Minibinder variants against ribosomal protein eL22

The target is large ribosomal subunit protein eL22: MAPTKKNTKTTLKFTVDCSAPVKDGVFDIASYEKFLKERIKVDGRVGNLGTSVAVTKEGNKMSVSSNIAFSKRYLKYLTKKFLKKHQLRDWMRLIATDKNTYLIKYFNVEADEE

The starting binder is: GLAEYQQNLRVAAMVILKRAEQFGASKEARRLERILRRVDKISLQEVYDNLETVGEILEELKPKISSKIFRKPEAVIEFHKQLAAEELAQ

A model of the two together, with the target as the first chain:
């Protein structure tokens, strides 16, 4: 009787927490949403997510939901491209905080081993 | 373009401002806030000049909070200052 998720189809959801740089005014979450919508490829074509992939802003977090194959690593790749395009890559990193979540974090001086 | 250079200045100034505020360096914080207020309206020459100023502010902060300040900010600031200088030379 307990609901059991059968593996006939699985909706994937990944989240990027952009809270810190958004609060500091150096990260434009609307631009990030637009970038993801324009750059995610579905069937080899960009700019046409249809019903397969949804990009949703949830406050200072960005969520990507997919009912087709979509990897957490692909989201990291696209986010790194966004950071580089907007001159943020030298200042911040993506950290995996759990299975489905990345956190954008400033480079930490106190953890500076090199 | 110019917007990319302005963005580099904005991020550098913001990163240093956060440390200045954290450690009560109010004079330095005020100087950085002035830079940030105008960052979207300055010329490439002004980007260069303000990156130099941000570097000077960082040097003033080091004795006060040297263990807490980003060592990489110096290199990133200098790199972007050089990029602005190269663009100005063209």
């Amino acid at each position: 009787m307990a609901p059991t998720k059968k593996n006939t189809k699985t909706t994937l959801k990944f989240t990027v927490d952009c809270s810190a740089p958004v609060k500091d005014g150096v990260f434009d979450i609307a631009s990030y949403e637009k970038f993801l919508k324009e750059r995610i490829k579905v069937d080899g074509r960009v700019g046409n997510l249809g019903t397969s992939v949804a990009v949703t802003k949830e406050g200072n977090k960005m969520s990507v939901s997919s009912n087709i194959a979509f990897s957490k690593r692909y989201l990291k790749y696209l986010t790194k491209k966004f950071l580089k395009k907007h001159q943020l890559r030298d200042w911040m990193r993506l950290i995996a905080t759990d299975k489905n979540t990345y956190l954008i974090k400033y480079f930490n001086v106190e953890a500076d081993e090199e | 373009g110019l917007a990319e250079y302005q963005q580099n200045l904005r991020v550098a100034a913001m990163v240093i401002l956060k440390r200045a505020e954290q450690f009560g360096a109010s004079k330095e914080a005020r100087r950085l806030e002035r830079i940030l207020r105008r960052v979207d309206k300055i010329s490439l020459q002004e980007v260069y000049d303000n990156l130099e100023t941000v570097g000077e502010i960082l040097e003033e902060l080091k004795p006060k909070i040297s263990s807490k300040i980003f060592r990489k900010p110096e290199a990133v600031i200098e790199f972007h200052k050089q990029l602005a200088a190269e663009e100005l030379a063209q």

All structures and effects on binding described here are computed predictions, and none comes from an experiment.

The first mutant changes binder Lys68 to Arg and ranks about level with the start, which remains the running best. In helix 4, the lysine has no steady contact with the target, and the arginine only grazes target Val109. The swap keeps the positive charge and adds very little at the interface.

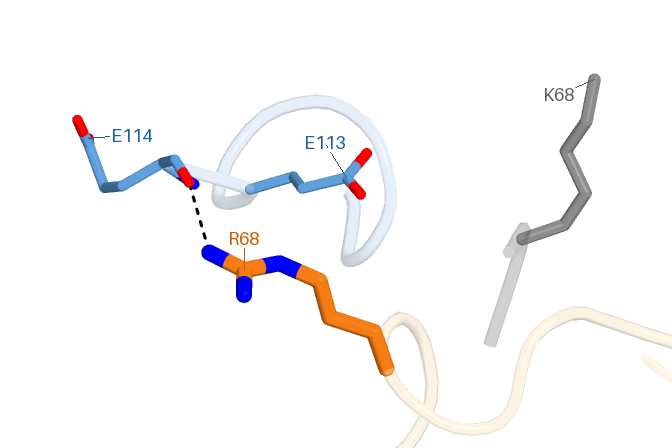
Binder Lys68 to Arg near target Glu113 and Glu114, with the old binder laid onto the new pose, the old side chain gray, the new one orange and target residues blue. These views use one predicted model apiece and draw its polar contacts as dashes; the description keeps to bonds found in a majority of the models.

Changing binder His80 to Gln has a negative predicted effect. The histidine, in helix 4, lightly touches target Asp90, and with glutamine the binder cannot be placed on the target with confidence. So faint a contact does not readily explain the loss.

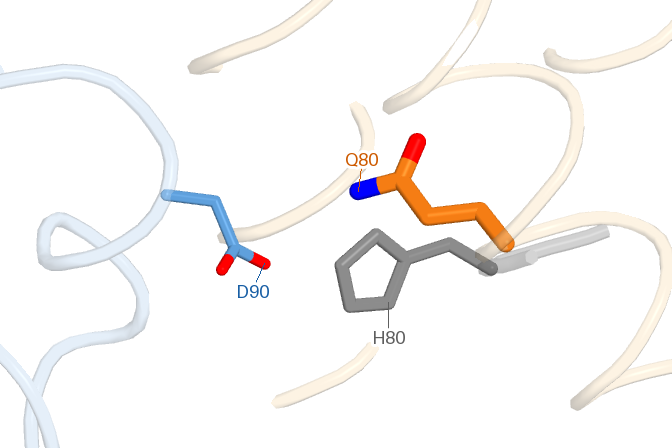
Binder His80 to Gln beside target Asp90, with the mutant laid onto the earlier pose.

The binder mutations Gln7 to Asn, Lys18 to Asp and Ile69 to Thr together rank far worse. In helix 1, Gln7 hydrogen-bonds to the backbone of target Val26 and His86 and rests against target Gln87, while Lys18 forms a salt bridge with target Asp24. Ile69 only brushes target Val109. The mutant has no reliable pose. Asparagine may be too short for those hydrogen bonds, and aspartate would probably repel Asp24, but neither effect is isolated.

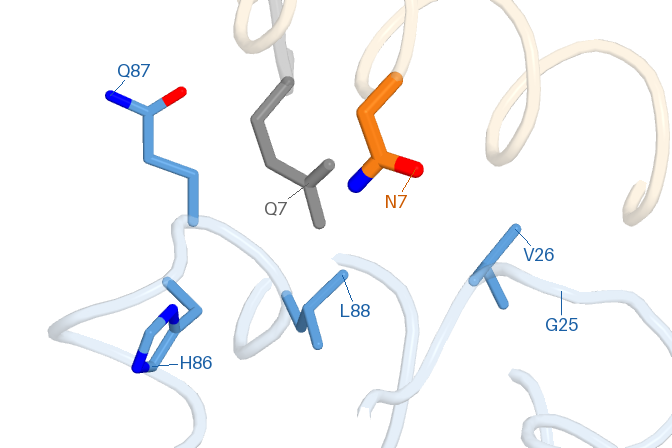
Binder Gln7 to Asn among target Gly25, Val26, His86, Gln87 and Leu88.

With binder Met14 to Val, the design ranks better and becomes the running best. Both side chains lie against target Asp24 and Val26 from helix 1, so no new partner accounts for the gain. Valine may cover the same patch while giving up less freedom of movement than the long, flexible methionine.

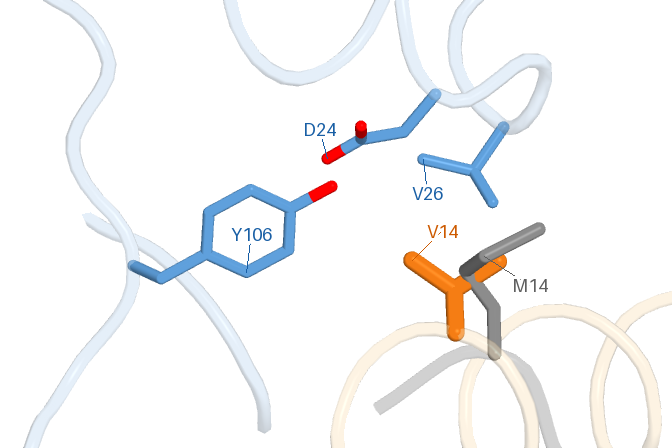
Binder Met14 to Val with target Asp24, Val26 and Tyr106.

Binder Lys68 to Arg, now on the Val14 background, leaves the ranking essentially unchanged and is not kept. Neither side chain holds a steady contact with the target, which fits a position outside the binding surface.

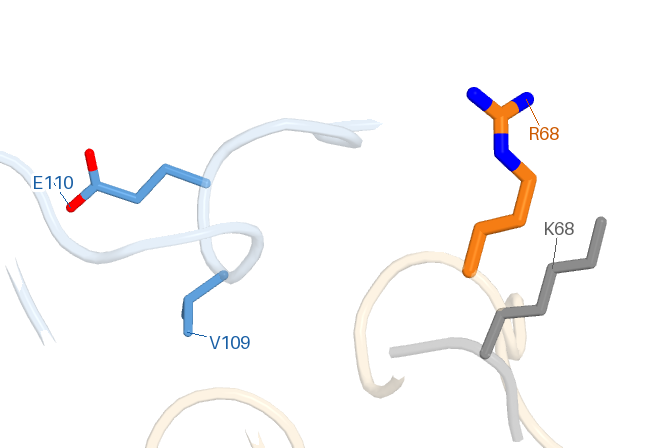
Binder Lys68 to Arg near target Val109 and Glu110.

Combining Glu4 to Gln, Val15 to Arg and Phe70 to Tyr in the binder is expected to reduce affinity sharply. Beforehand, Val15 sits against target Trp91 and Tyr106, whereas Glu4 just reaches target Gln87 and Phe70 has no stable partner. Afterwards the binding mode is uncertain. A long, charged arginine forced into an aromatic patch is the likeliest cause, although the other mutations may contribute.

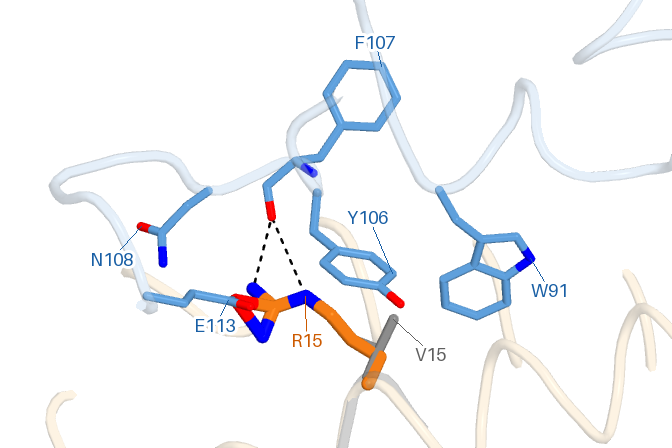
Binder Val15 to Arg with target Trp91, Tyr106, Phe107, Asn108 and Glu113.

The binder carrying Val11 to Met, Ile69 to Trp and Lys72 to Trp ranks worse. Met11 keeps the valine's contacts with target Val26, Leu88 and Trp91 and adds Tyr106. Trp69 reaches target Val109, Trp72 meets target Trp91 as well as Phe107, and binder Asn8 gains a hydrogen bond to Trp91. However, binder Val15 loses target Tyr106, and binder Val76 loses target Asp90. The bulkier side chains may win their contacts at the expense of the existing fit.

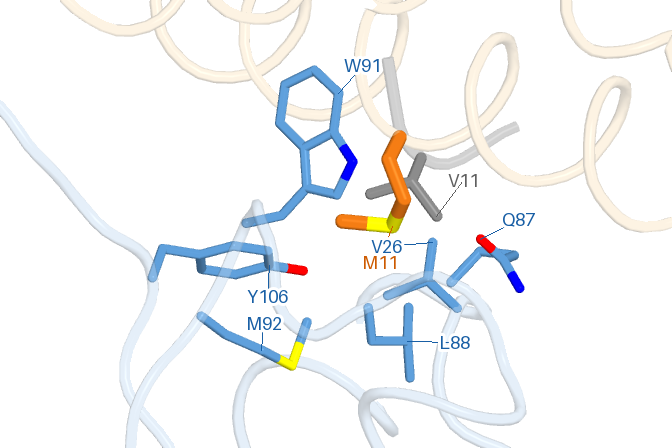
Binder Val11 to Met among target Val26, Gln87, Leu88, Trp91, Met92 and Tyr106.

For binder Gln7 to Arg, Val11 to Ile and Phe70 to Ile, the predicted effect is negative. Arg7 lies against target His86 and keeps the hydrogen bond to its backbone, but lacks the glutamine's bond to target Val26 and its contact with Gln87. Ile11 has the same partners as valine, position 70 stays out of contact, and binder Lys72 parts from target Phe107. The missing backbone bond is one plausible reason for the decline.

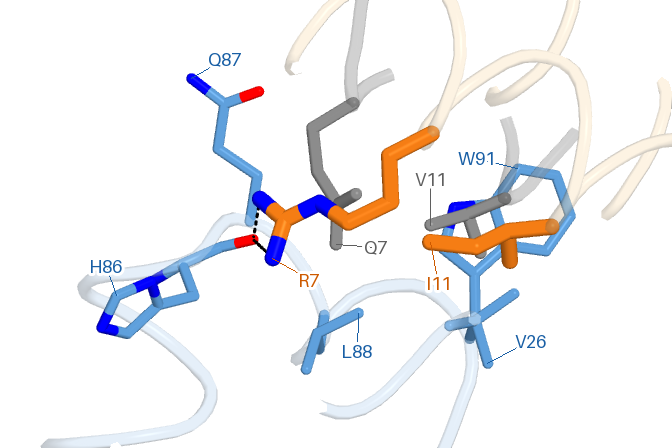
Binder Gln7 to Arg and Val11 to Ile with target Val26, His86, Gln87, Leu88 and Trp91.

Mutating binder Val54 to Leu makes no clear difference to the ranking, so the running best stands. This helix 3 position has no steady target contact with either side chain. Binder Lys72 loses its contact with target Phe107 here too, which suggests that the contact matters little.

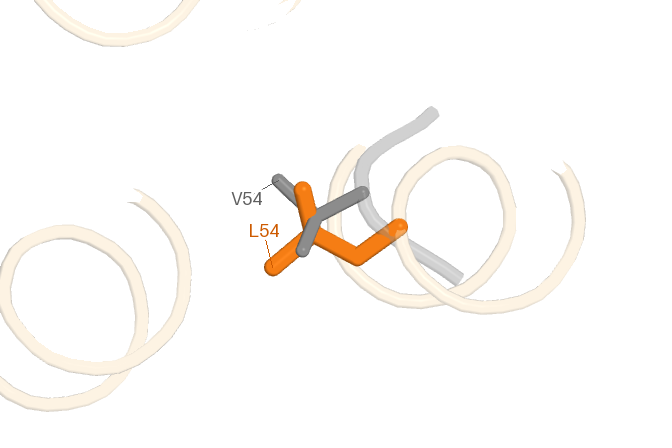
Binder Val54 to Leu, with no target residue close enough to be drawn.

Binder Phe23 to Val has a neutral predicted effect and is set aside. Although the position belongs to helix 1, neither the aromatic ring nor the smaller valine engages the target consistently.

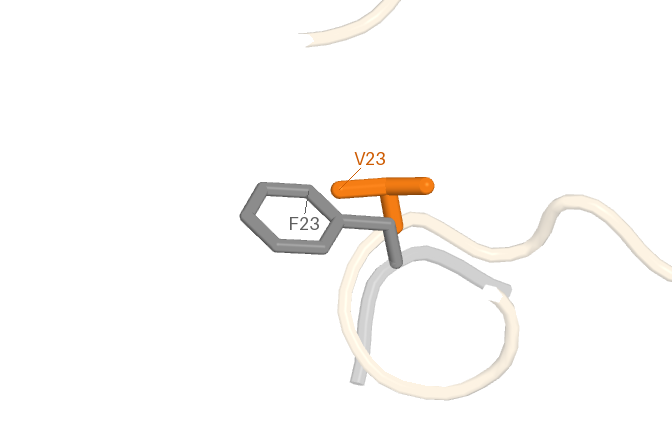
Binder Phe23 to Val, with no target residue within drawing range.

A mutant with binder Arg10 to Ile, Lys68 to Met and His80 to Tyr ranks far worse. In the running best, Arg10 leans on target Val26, Lys68 has no regular partner, and His80 skims target Asp90. The mutant cannot be positioned reliably. Positions 10 and 80 are the more likely sources of trouble because they touch the target, but their effects cannot be separated.

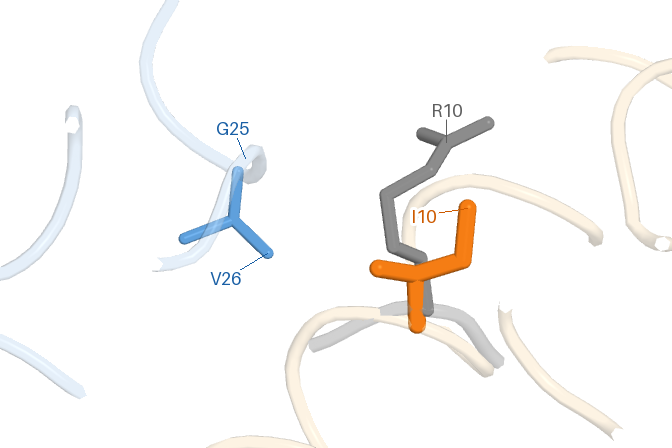
Binder Arg10 to Ile beside target Gly25 and Val26.

Binder Val76 to Leu is expected to enhance affinity, and it joins Val14 in the running best. From helix 4, both residues contact target Asp90 and Trp91. Leucine reaches farther and is generally more at home in a helix, so it may fit the tryptophan more closely or steady the helix that presents it.

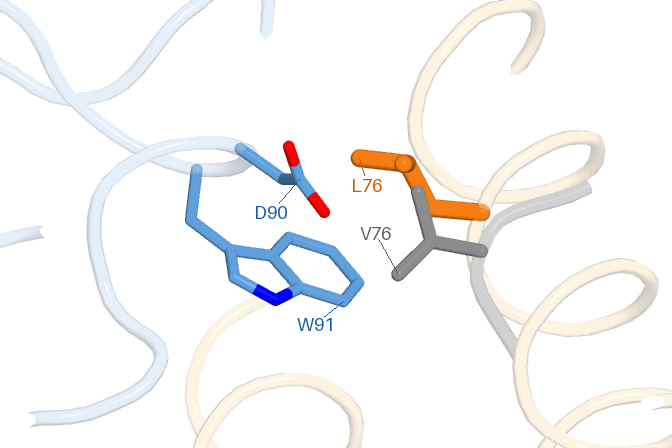
Binder Val76 to Leu against target Asp90 and Trp91.

On the Leu76 background, binder Phe23 to Val again ranks about the same and is not carried forward. The position still makes no lasting target contact. Binder Arg19 gains a hydrogen bond to the backbone of target Asn108, without evident benefit.

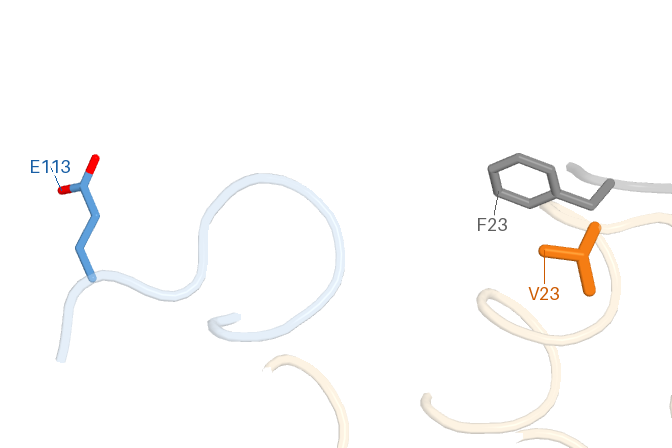
Binder Phe23 to Val near target Glu113.

Taken together, binder Asn8 to Ile, Ala12 to Met and Ile77 to Val leave predicted affinity about where it was, and none is kept. Ile8 settles against target Gln87, which the asparagine only brushes. Met12 contacts target Trp91 as the alanine does, while Val77 gives up a faint touch on that ring. Binder Pro73 gains contact with Trp91, and binder Lys72 trades target Phe107 for a hydrogen bond to the backbone of target Asp90. These gains and losses may cancel.

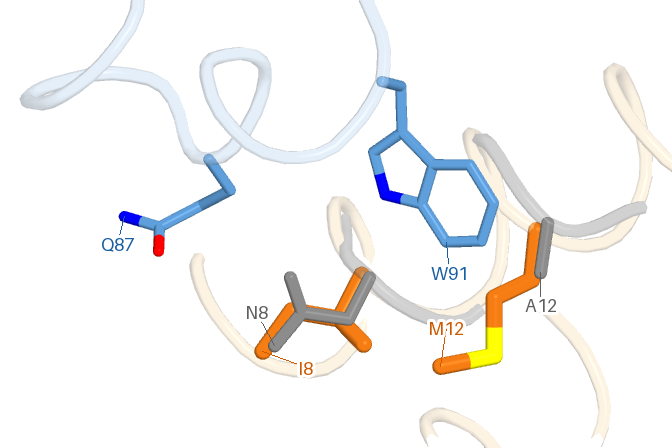
Binder Asn8 to Ile and Ala12 to Met with target Gln87 and Trp91.

Binder Gln22 to Ala, Ile69 to Val and Leu76 to Arg give a mutant that ranks worse. Position 22 has no steady contact before or after, Val69 grazes target Asn108 but no longer Val109, and binder Lys72 loses target Phe107. Arg76 retains the leucine's contacts with target Asp90 and Trp91 and adds a salt bridge to Asp90. That charge pair may be a poor trade for a nonpolar group beside the tryptophan, though the arginine is not tested alone.

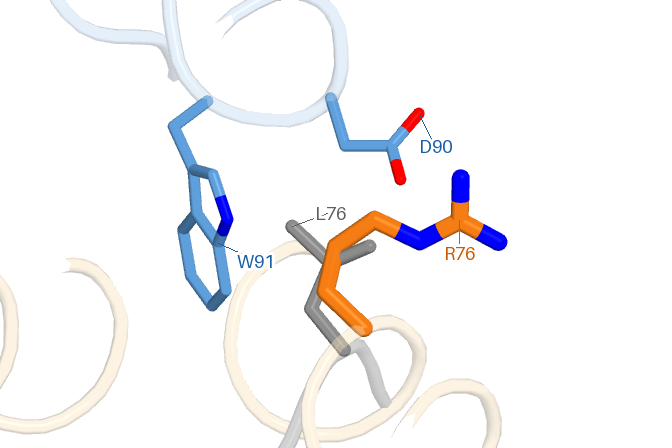
Binder Leu76 to Arg beside target Asp90 and Trp91.

With binder Val15 to Ala, Ile69 to Val and Lys72 to Thr, the predicted effect is strongly negative. The original residues meet the target at Trp91 and Tyr106 (Val15), at Phe107 (Lys72) and, lightly, at Asn108 and Val109 (Ile69). No dependable pose emerges for the mutant. All three side chains shrink, and alanine in particular may leave the aromatic patch poorly covered.

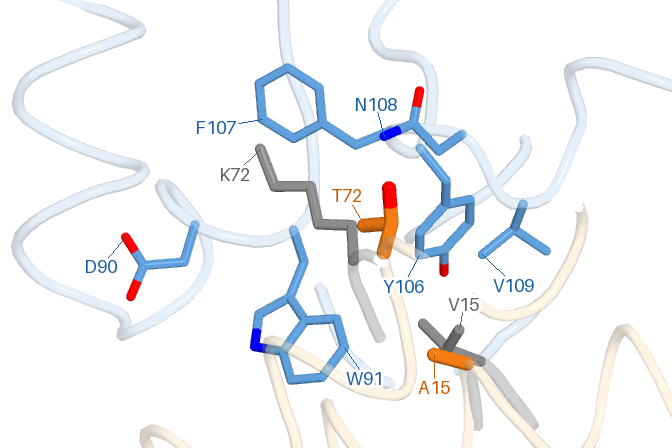
Binder Lys72 to Thr and Val15 to Ala, laid onto the earlier pose, with target residues including Trp91, Tyr106 and Phe107.

Introducing Glu4 to Leu, Arg10 to Tyr and Ala12 to Asp into the binder is expected to reduce affinity greatly. In the running best these helix 1 residues contact target Gln87, Val26 and Trp91, respectively, whereas the mutant's placement is unresolved. Burying an aspartate against tryptophan would be costly, and losing Arg10 may also hurt, but the blame cannot be assigned to one mutation.

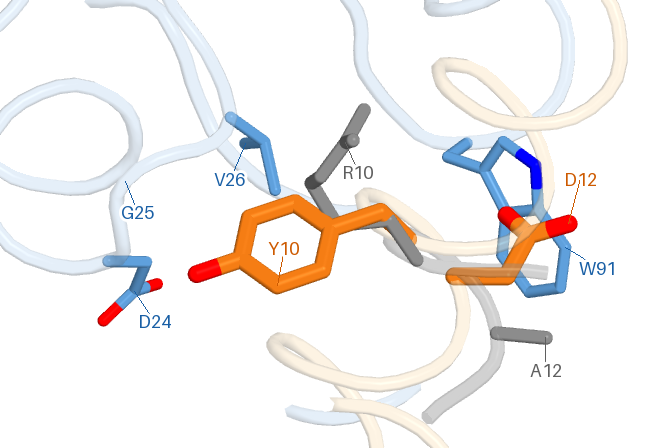
Binder Ala12 to Asp and Arg10 to Tyr, laid onto the earlier pose, with target Asp24, Gly25, Val26 and Trp91.

The binder with Arg19 to Ile, Phe23 to Val and His80 to Phe ranks far better and becomes the running best. Where Arg19 only grazes target Asn108, Ile19 lies against target Phe107 and Val109, a nonpolar match. Phe80 rests on target Gln87, replacing the histidine's faint contacts with target Asp90 and Trp91. Val23 still has no steady partner.

The pose also shifts. Binder Gln7 now hydrogen-bonds to the backbone of target Gly25 instead of Val26 and His86, binder Arg10 gains contact with Gly25, binder Val14 reaches target Tyr106, and binder Glu4 leaves target Gln87. Since Phe23 to Val is neutral alone, the gain probably comes from Ile19, Phe80 or both, along with the altered pose.

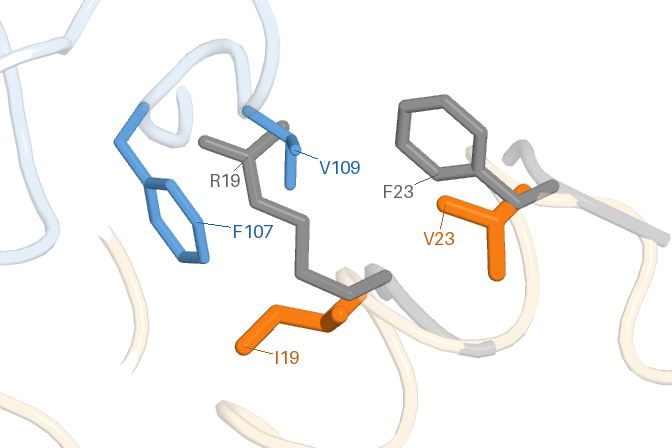
Binder Arg19 to Ile and Phe23 to Val with target Phe107 and Val109, the old binder laid onto the new pose.

Changing binder Ile19 to Leu has no appreciable predicted effect, so isoleucine stays. Leucine keeps the contact with target Phe107 but not the one with Val109, suggesting that the position tolerates some variation in nonpolar shape.

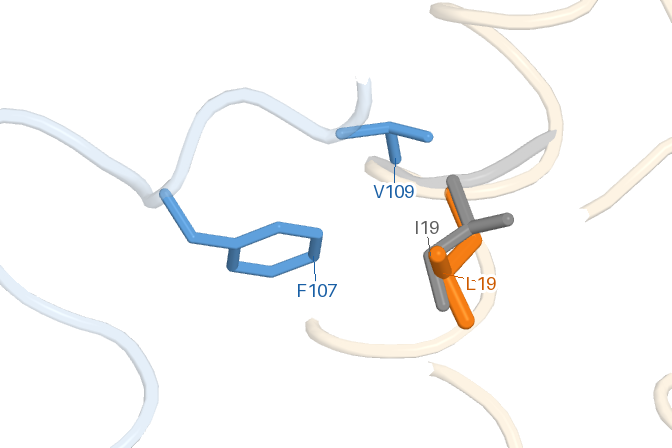
Binder Ile19 to Leu beside target Phe107 and Val109.

The best design overall carries Met14 to Val, Arg19 to Ile, Phe23 to Val, Val76 to Leu and His80 to Phe. It ranks far better than the start, and its interface is predicted with confidence. Its sequence is: GLAEYQQNLRVAAVVILKIAEQVGASKEARRLERILRRVDKISLQEVYDNLETVGEILEELKPKISSKIFRKPEALIEFFKQLAAEELAQ

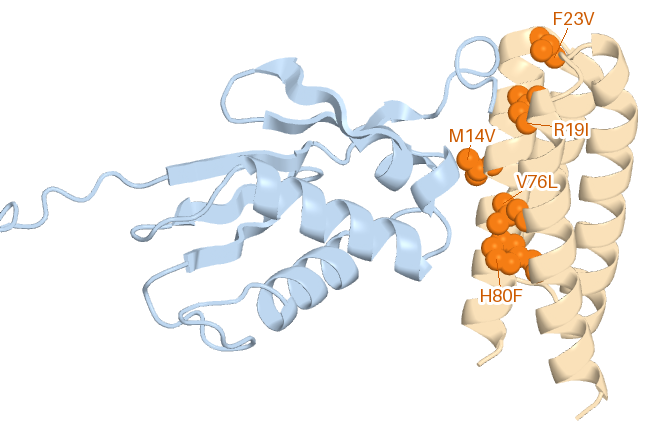
The whole final complex, with the target pale blue, the binder pale orange and side chains that differ from the start as orange spheres.

The predictions favor a binder that uses helices 1 and 4 to cover the target's nonpolar Val26, Leu88, Trp91, Tyr106, Phe107 and Val109. On binder helix 1, that means compact valines at 11, 14 and 15, and isoleucine or leucine at 19. On helix 4, Lys72, Pro73 and Leu76 gather around target Trp91, while Ile69 meets target Val109 and Glu113, and Phe80 meets target Gln87. Of these choices, only Val14 and Leu76 show a benefit as single mutations.

Polar side chains complete the modelled interface. Binder Lys18 pairs with target Asp24, binder Gln7 and Arg10 hydrogen-bond to the backbone of target Gly25, and binder Gln22 does the same with target Phe107 and Val109.

The predictions disfavor glutamine at binder position 80. Less certainly, because the evidence comes from combined mutations, they argue against charged residues at binder positions 12, 15 and 76 beside target Trp91, an acid facing target Asp24, replacing binder Gln7 or Arg10, shrinking binder Val15, and adding bulk at 11, 69 and 72 together.